# Mutating a minibinder against an NADPH-dependent FMN reductase-like protein

The target is an NADPH-dependent FMN reductase-like domain-containing protein from Propionibacteriales.

Target sequence: MTDTIVVISAGVGTPSSSLLLGEQLGKATQRVLAACKPVEVVSIELRTLATDLAHQLTTHVPSAALTEAYGTVGRAVGVIVVSPVFNASYSGLFKMFFDLMDEGVMAGRPVLLAATGGSARHSLVIATAMLPLFHYLKAAVTPTGVFAATADWGDSAGQLRSRIESAGREFAQLVAEHPGAPAHDEFGGDIDFADLLRGA

Starting binder sequence: GAERRERENRALVAEVRRLLAEYAALGGRDDSPEFQYVLREFALYLRDGRMTPFRVFLFRALADFLRARIAEGRAERRRQ

Predicted structure:
Amino acid sequence: MTDTIVVISAGVGTPSSSLLLGEQLGKATQRVLAACKPVEVVSIELRTLATDLAHQLTTHVPSAALTEAYGTVGRAVGVIVVSPVFNASYSGLFKMFFDLMDEGVMAGRPVLLAATGGSARHSLVIATAMLPLFHYLKAAVTPTGVFAATADWGDSAGQLRSRIESAGREFAQLVAEHPGAPAHDEFGGDIDFADLLRGA
Amino acid sequence: GAERRERENRALVAEVRRLLAEYAALGGRDDSPEFQYVLREFALYLRDGRMTPFRVFLFRALADFLRARIAEGRAERRRQ
């Protein structure tokens, strides 16, 4: 059974820089884990769930699409969350997804925080808005978030790539330190994940 | 282990101090509530010496912010 890292992107455009950032972070994490704890990266684009989110929020009628999305998050060994900056915060679409999530789903779950925006002046949204939300949800948040400004995709692409690689290594370590259920009982349950990662 | 984390924390604090000095030297200013909040946490850390995972996150975010703003300012001056 292959473990899953889920990218949750609240980007509203097509193509989306939020999705691109999340997928690059997921790939960087996946590369580090490949030899010892293979993972698949799955993306959830909240823009495709926007109507379902609004409908379920106001009517309390479960959506099959949302039920599937939350189930995917609940099975993930790690979650990468990416929001565009809207009005000095995460987007409303981002917040609605977490508002409708069942209590406890994020508790103890490894999370990598990321955001996108027009200017690096907005990058502290990760620390001042996103971090408190995921702290409240009791997630295991990595120490480093990643912000991508519009300019980071052009002139500063090497600097962004370096931050993505560094955050991916950090997140992979956190994911590996949070044991998932073993595929079967061949390891006996007391697995030292630090040794496992060193063997990769 | 704990020794590696302490070295990393000291390096982070030194880097933030360096970046703040460099930003100020370029005439950088930011009075946004977000910047002032994180800057206040850094100032409190310098007084109490207590590094927490929360502060590590904030200070890494602050370092990234400052690097980006410094780079922006230097690119602006090269074009002028």

Every structure and binding effect here is predicted by computer rather than measured at the bench.

## 1. E34D

Q: The starting binder, our first template, has no reliable pose, so the contacts of its Glu34, in helix 2, are unknown. Does E34D make it less sticky?

A: No, it is predicted to be far stickier, and this mutant becomes the template. Asp34 rests against target Leu124 and Thr128, hydrogen-bonding to the latter. The shorter side chain may fit where glutamate is too long.

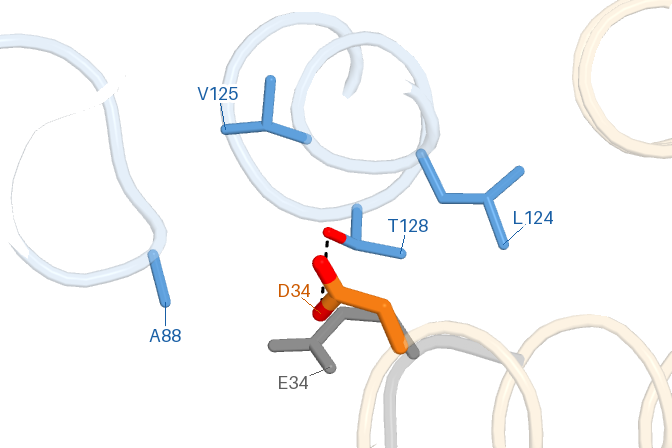
E34D, with the old side chain gray, the new one orange, and target Ala88, Leu124, Val125 and Thr128 blue. Each close-up shows one of several predicted models, with close polar atoms joined by dashes; the text follows the consensus of the predictions, so the two can differ.

## 2. F35P

Q: Next door, binder Phe35 leans on target Leu124. Can F35P out-bind the template?

A: No, it falls far short in the prediction. Pro35 still touches Leu124, but proline offers less nonpolar surface and, lacking a backbone NH, may disturb helix 2.

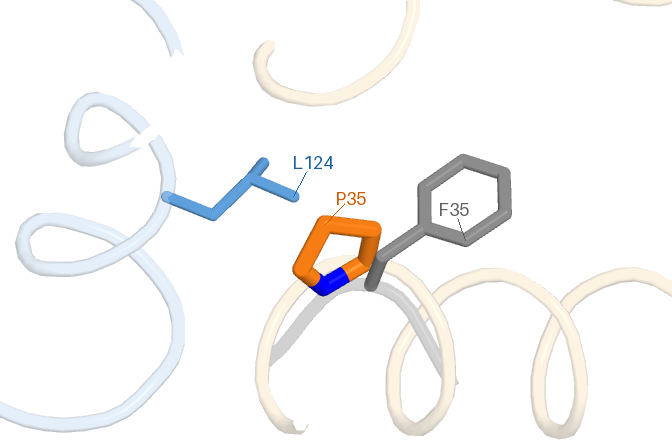
F35P beside target Leu124.

## 3. F57V

Q: Binder Phe57, in helix 3, nestles among target Leu113, Ile126, Ala127, Leu131, Val141, Pro143, Thr144 and Gly145. F57V: keep or toss?

A: Toss; predicted binding worsens greatly. The mutant has no dependable pose, probably because valine is too short to fill this largely hydrophobic pocket.

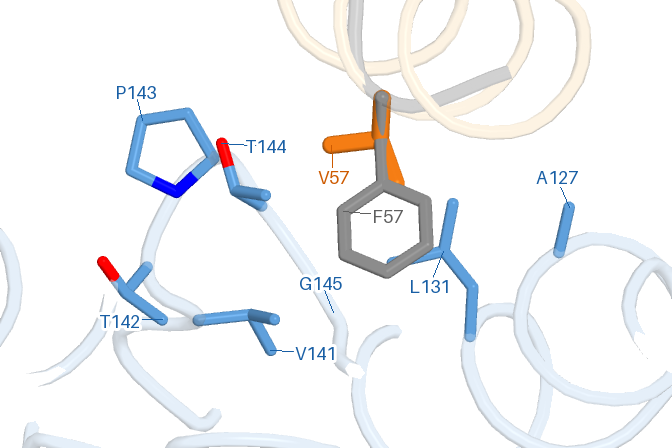
F57V laid onto the template's pose, near target Ala127, Leu131, Val141 and Pro143.

## 4. F54T

Q: Binder Phe54, in helix 3, contacts target Leu131. With F54T, does the binder lose stickiness?

A: No, its modelled binding improves, and F54T joins E34D in the template. Thr54 meets target His135 instead. A small polar residue may suit this spot better than a bulky ring.

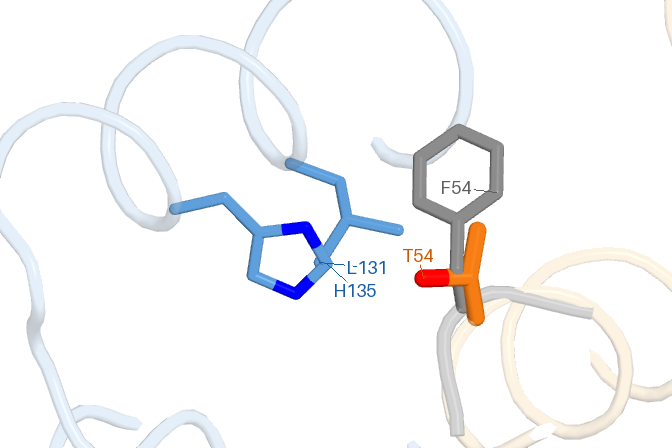
F54T with target Leu131 and His135.

## 5. L58A

Q: Binder Leu58, in helix 3, sits against target Ala127. Can L58A beat the template?

A: No, it is predicted to fall short. Ala58 only grazes Ala127, and although binder Ala61 picks up target Ile126, binder Tyr37 loses target Thr128. Leucine's length seems necessary to reach so small a partner.

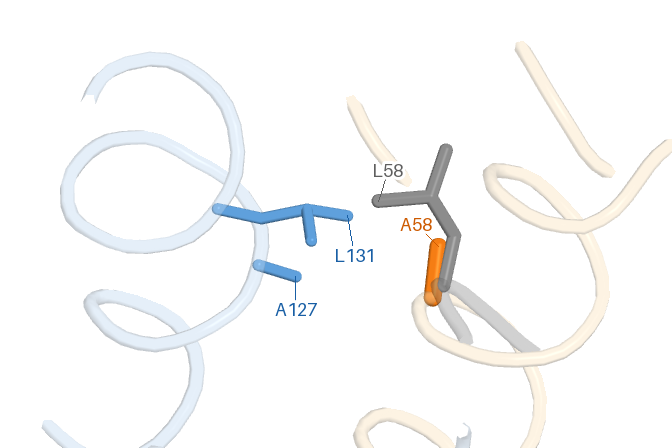
L58A with target Ala127 and Leu131.

## 6. F65V

Q: Farther along helix 3, binder Phe65 covers target Ala120, Arg121 and Leu124. Do we keep F65V or toss it?

A: Toss it; computed binding is far worse, with no convincing placement on the target. Valine likely cannot span the surface that the ring covers.

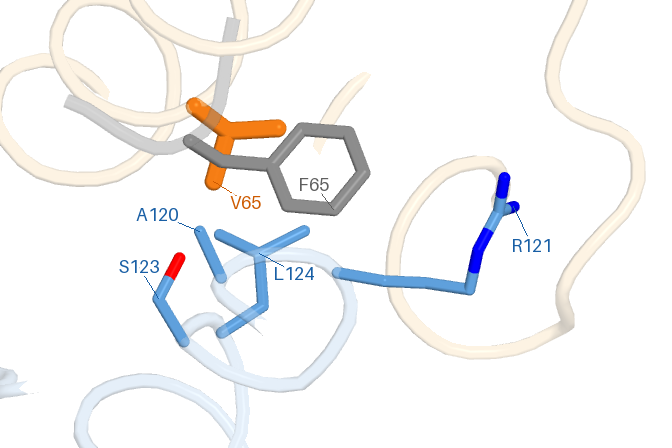
F65V with target Ala120, Arg121, Ser123 and Leu124.

## 7. D64W

Q: Binder Asp64, in helix 3, just brushes target Gly145 and Arg163. Is the D64W mutant less sticky?

A: Yes, far less, by prediction. Yet Trp64 presses against target Ala120, Ser123, Phe147 and Arg163, so contacts alone do not explain the drop. The large ring may crowd the interface, or the negative charge near Arg163 may be missed.

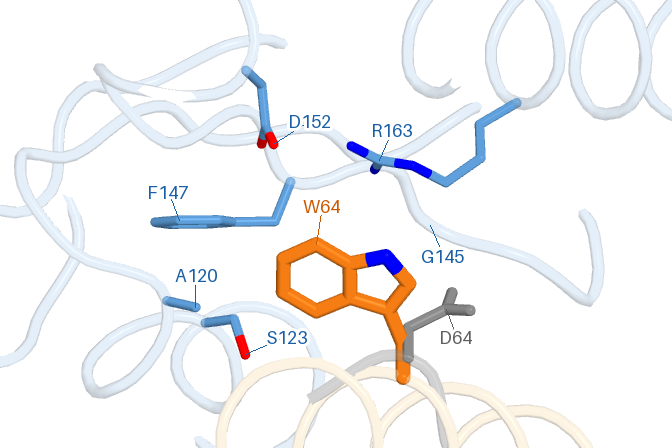
D64W among target Ala120, Ser123, Gly145, Phe147 and Arg163.

## 8. F65Q

Q: Return to binder Phe65, lying over target Ala120, Arg121 and Leu124. Can F65Q out-bind the template?

A: No, predicted binding falls far short, and no trustworthy pose emerges. Polar glutamine and small valine both fare badly, suggesting that this patch needs a broad nonpolar face.

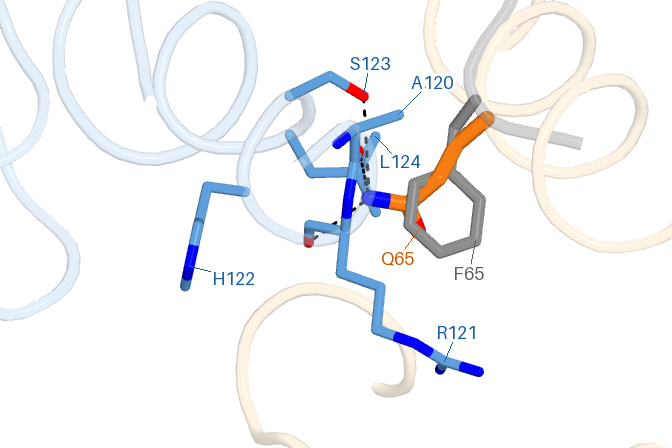
F65Q with target Ala120 through Leu124.

## 9. F57M

Q: Binder Phe57 fills the pocket between the target's Leu131 helix and Pro143 loop. F57M: keep or toss?

A: Toss; modelled binding drops sharply, and the binder's placement becomes uncertain. Methionine is long and hydrophobic, but a flexible chain may be a poor substitute for a flat, rigid ring.

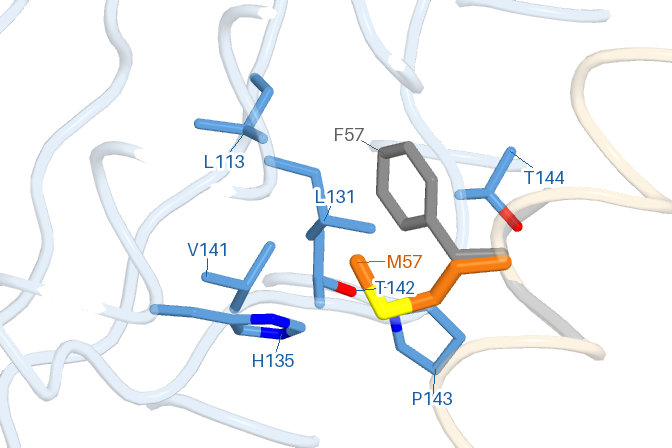
F57M laid onto the template's pose, near target Leu113, Leu131, Val141 and Pro143.

## 10. V38Q

Q: Binder Val38, in helix 2, makes only glancing contact with target Thr128. Does V38Q reduce stickiness?

A: Yes, the predicted loss is large, leaving no reliable pose. So light a contact hardly explains this. Perhaps the longer, polar glutamine cannot fit between the two proteins.

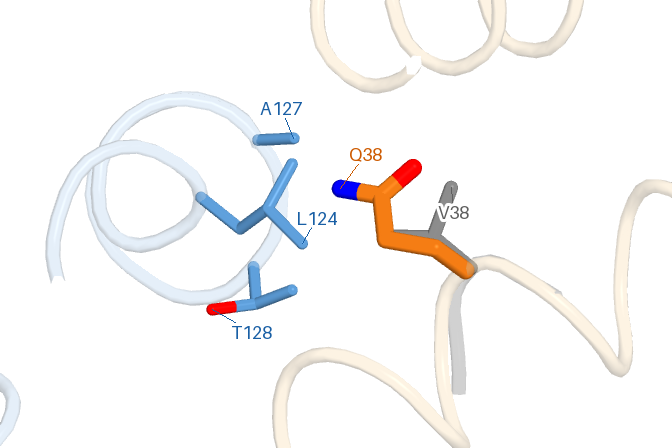
V38Q laid onto the template's pose, near target Leu124, Ala127 and Thr128.

## 11. R69G

Q: Binder Arg69, in helix 3, lies against target Arg121, bringing positive charges together. Can R69G outdo the template?

A: No, the prediction is roughly a tie, and the template stands. Gly69 makes no lasting target contact, and binder Phe65 loses target Ala120. Lost packing may cancel the relief from repulsion.

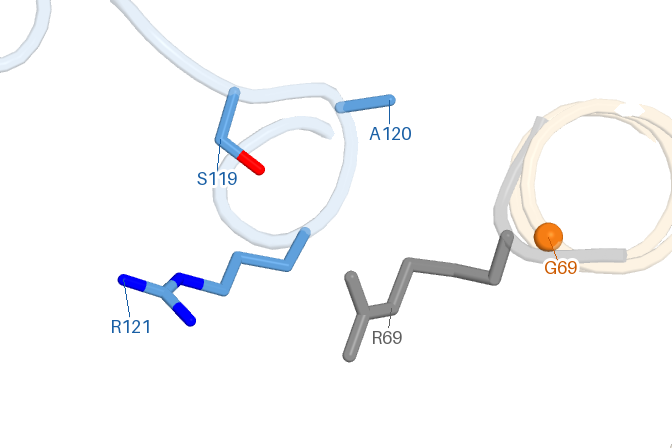
R69G with target Ser119, Ala120 and Arg121.

## 12. F57L

Q: Consider binder Phe57 again, in the pocket lined by target Leu113, Leu131 and Val141. Is F57L one to keep or toss?

A: Toss; binding is expected to be far weaker, and the pose is unresolved. With valine, methionine and leucine all falling short, ring size and shape appear to matter beyond hydrophobicity alone.

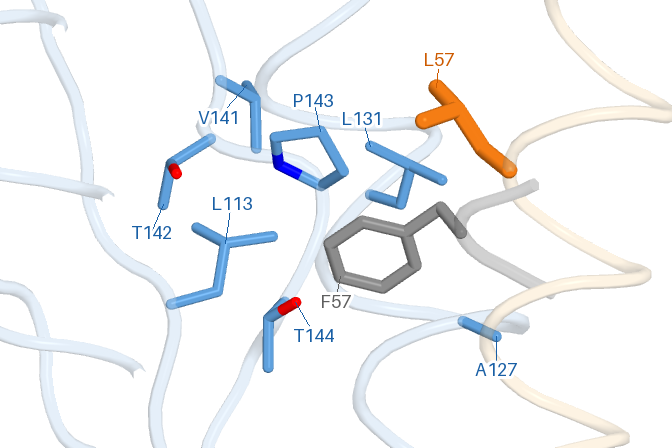
F57L among target Leu113, Ala127, Leu131, Val141 and Pro143.

## 13. P53H

Q: Binder Pro53, early in helix 3, touches target Glu186. Does P53H leave the binder less sticky?

A: Yes, its computed binding weakens. His53 finds no consistent partner on the target. Proline's rigidity may help start the helix and hold the contact in place.

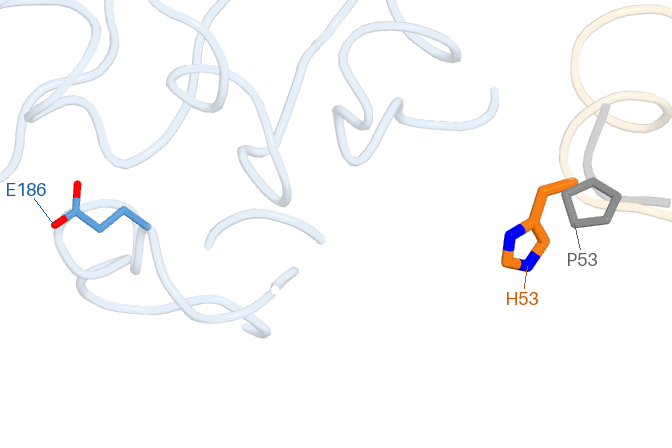
P53H beside target Glu186.

## 14. R69M

Q: Binder Arg69 still abuts the like-charged target Arg121. Can R69M out-bind the template?

A: Yes, it is predicted to, and R69M enters the template. Met69 lies against target Ala120 and Arg121, although binder Tyr37 loses target Thr128 and binder Phe65 loses Ala120. Like glycine, methionine removes the charge, but it also preserves packing, which probably makes the difference.

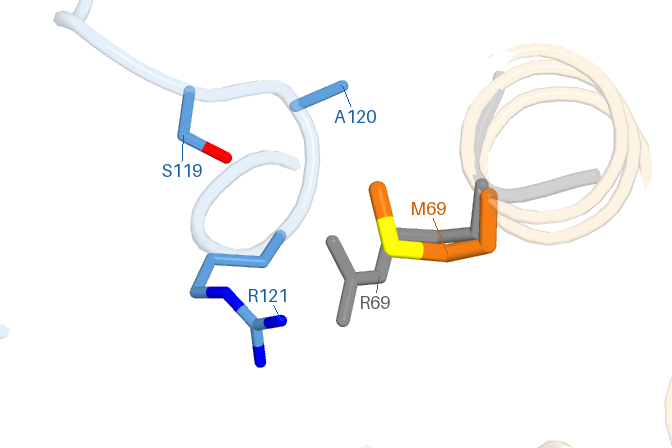
R69M with target Ser119, Ala120 and Arg121.

## 15. A68P

Q: Binder Ala68, in helix 3, scarcely reaches target Ala120. A68P: keep or toss?

A: Toss; predicted binding worsens. Pro68 makes fuller contact with Ala120, but proline this far into a helix probably distorts the backbone carrying binder Phe65 and Met69.

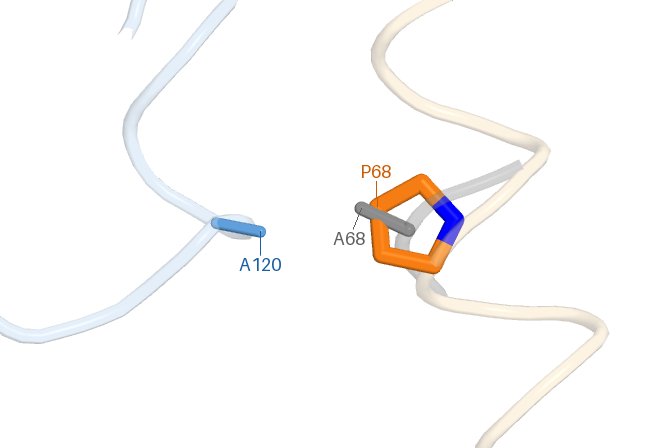
A68P beside target Ala120.

## 16. D34T

Q: Binder Asp34 touches target Leu124 and Thr128 and hydrogen-bonds to Thr128. Does D34T cost stickiness?

A: Yes, modelled binding declines. Thr34 still touches Thr128, but the hydrogen bond and Leu124 contact disappear, as does the salt bridge between binder Asp30 and target Arg121. Threonine's branching next to the backbone may shift helix 2.

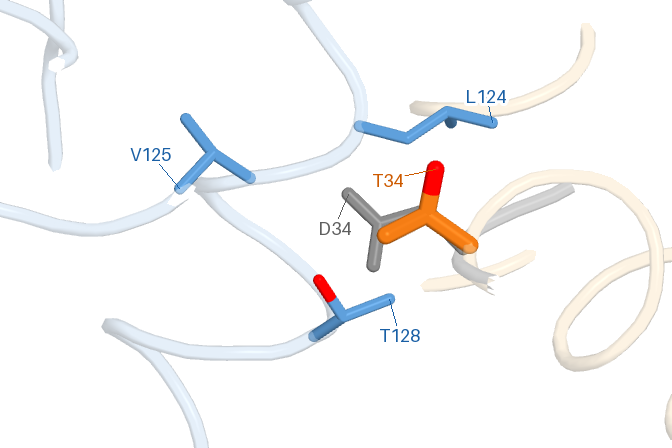
D34T with target Leu124, Val125 and Thr128.

## 17. D34A

Q: Binder Asp34 thus remains against target Leu124 and hydrogen-bonded to target Thr128. Can D34A beat the template?

A: No, it roughly ties in predicted binding, so Asp34 stays. Ala34 touches only Thr128, without a hydrogen bond, and binder Arg60 loses its contact with target Pro143. The bond therefore looks dispensable, and a compact shape may be what counts.

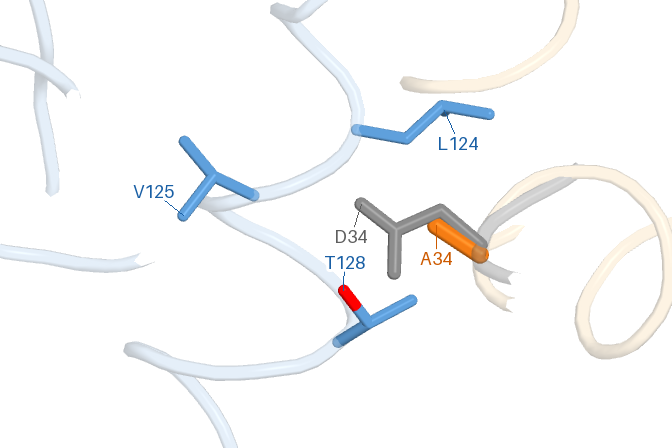
D34A with target Leu124, Val125 and Thr128.

## What the target wants

The best design overall is E34D/F54T/R69M, with a confidently modelled interface and far better predicted binding than the start.

Final sequence: GAERRERENRALVAEVRRLLAEYAALGGRDDSPDFQYVLREFALYLRDGRMTPTRVFLFRALADFLRAMIAEGRAERRRQ

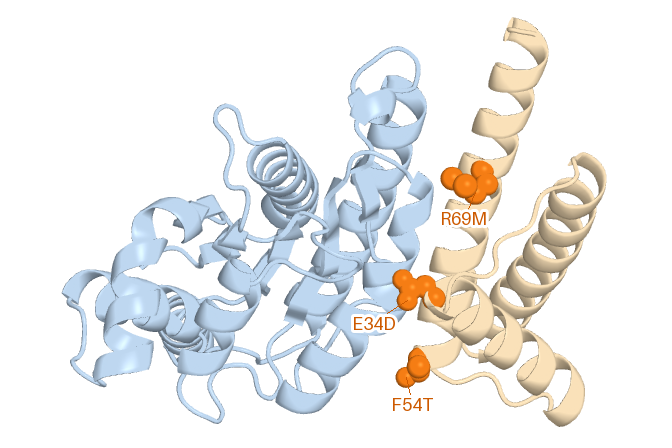
The final complex, with the target pale blue, the binder pale orange and the mutated side chains as orange spheres.

The predictions favor an interface built on binder helix 3. Position 57 calls for phenylalanine in the pocket around target Leu131 and Pro143, and position 65 for phenylalanine over target Arg121 and Leu124. Position 58 benefits from leucine's reach, position 69 from an uncharged chain long enough to meet Arg121. Binder Arg60, never varied, adds a hydrogen bond to target Thr144 and a salt bridge to target Glu170. Binder Pro53 and Thr54 are preferred too, though neither is among the final design's main contacts.

On binder helix 2, the predictions favor compact aspartate or alanine at 34, phenylalanine at 35 against target Leu124, and valine over glutamine at 38. From a nearby loop, binder Asp30 pairs with target Arg121.

They argue against non-aromatic replacements at binder positions 57 and 65, tryptophan at 64, glutamate or threonine at 34, and proline at 35 or 68.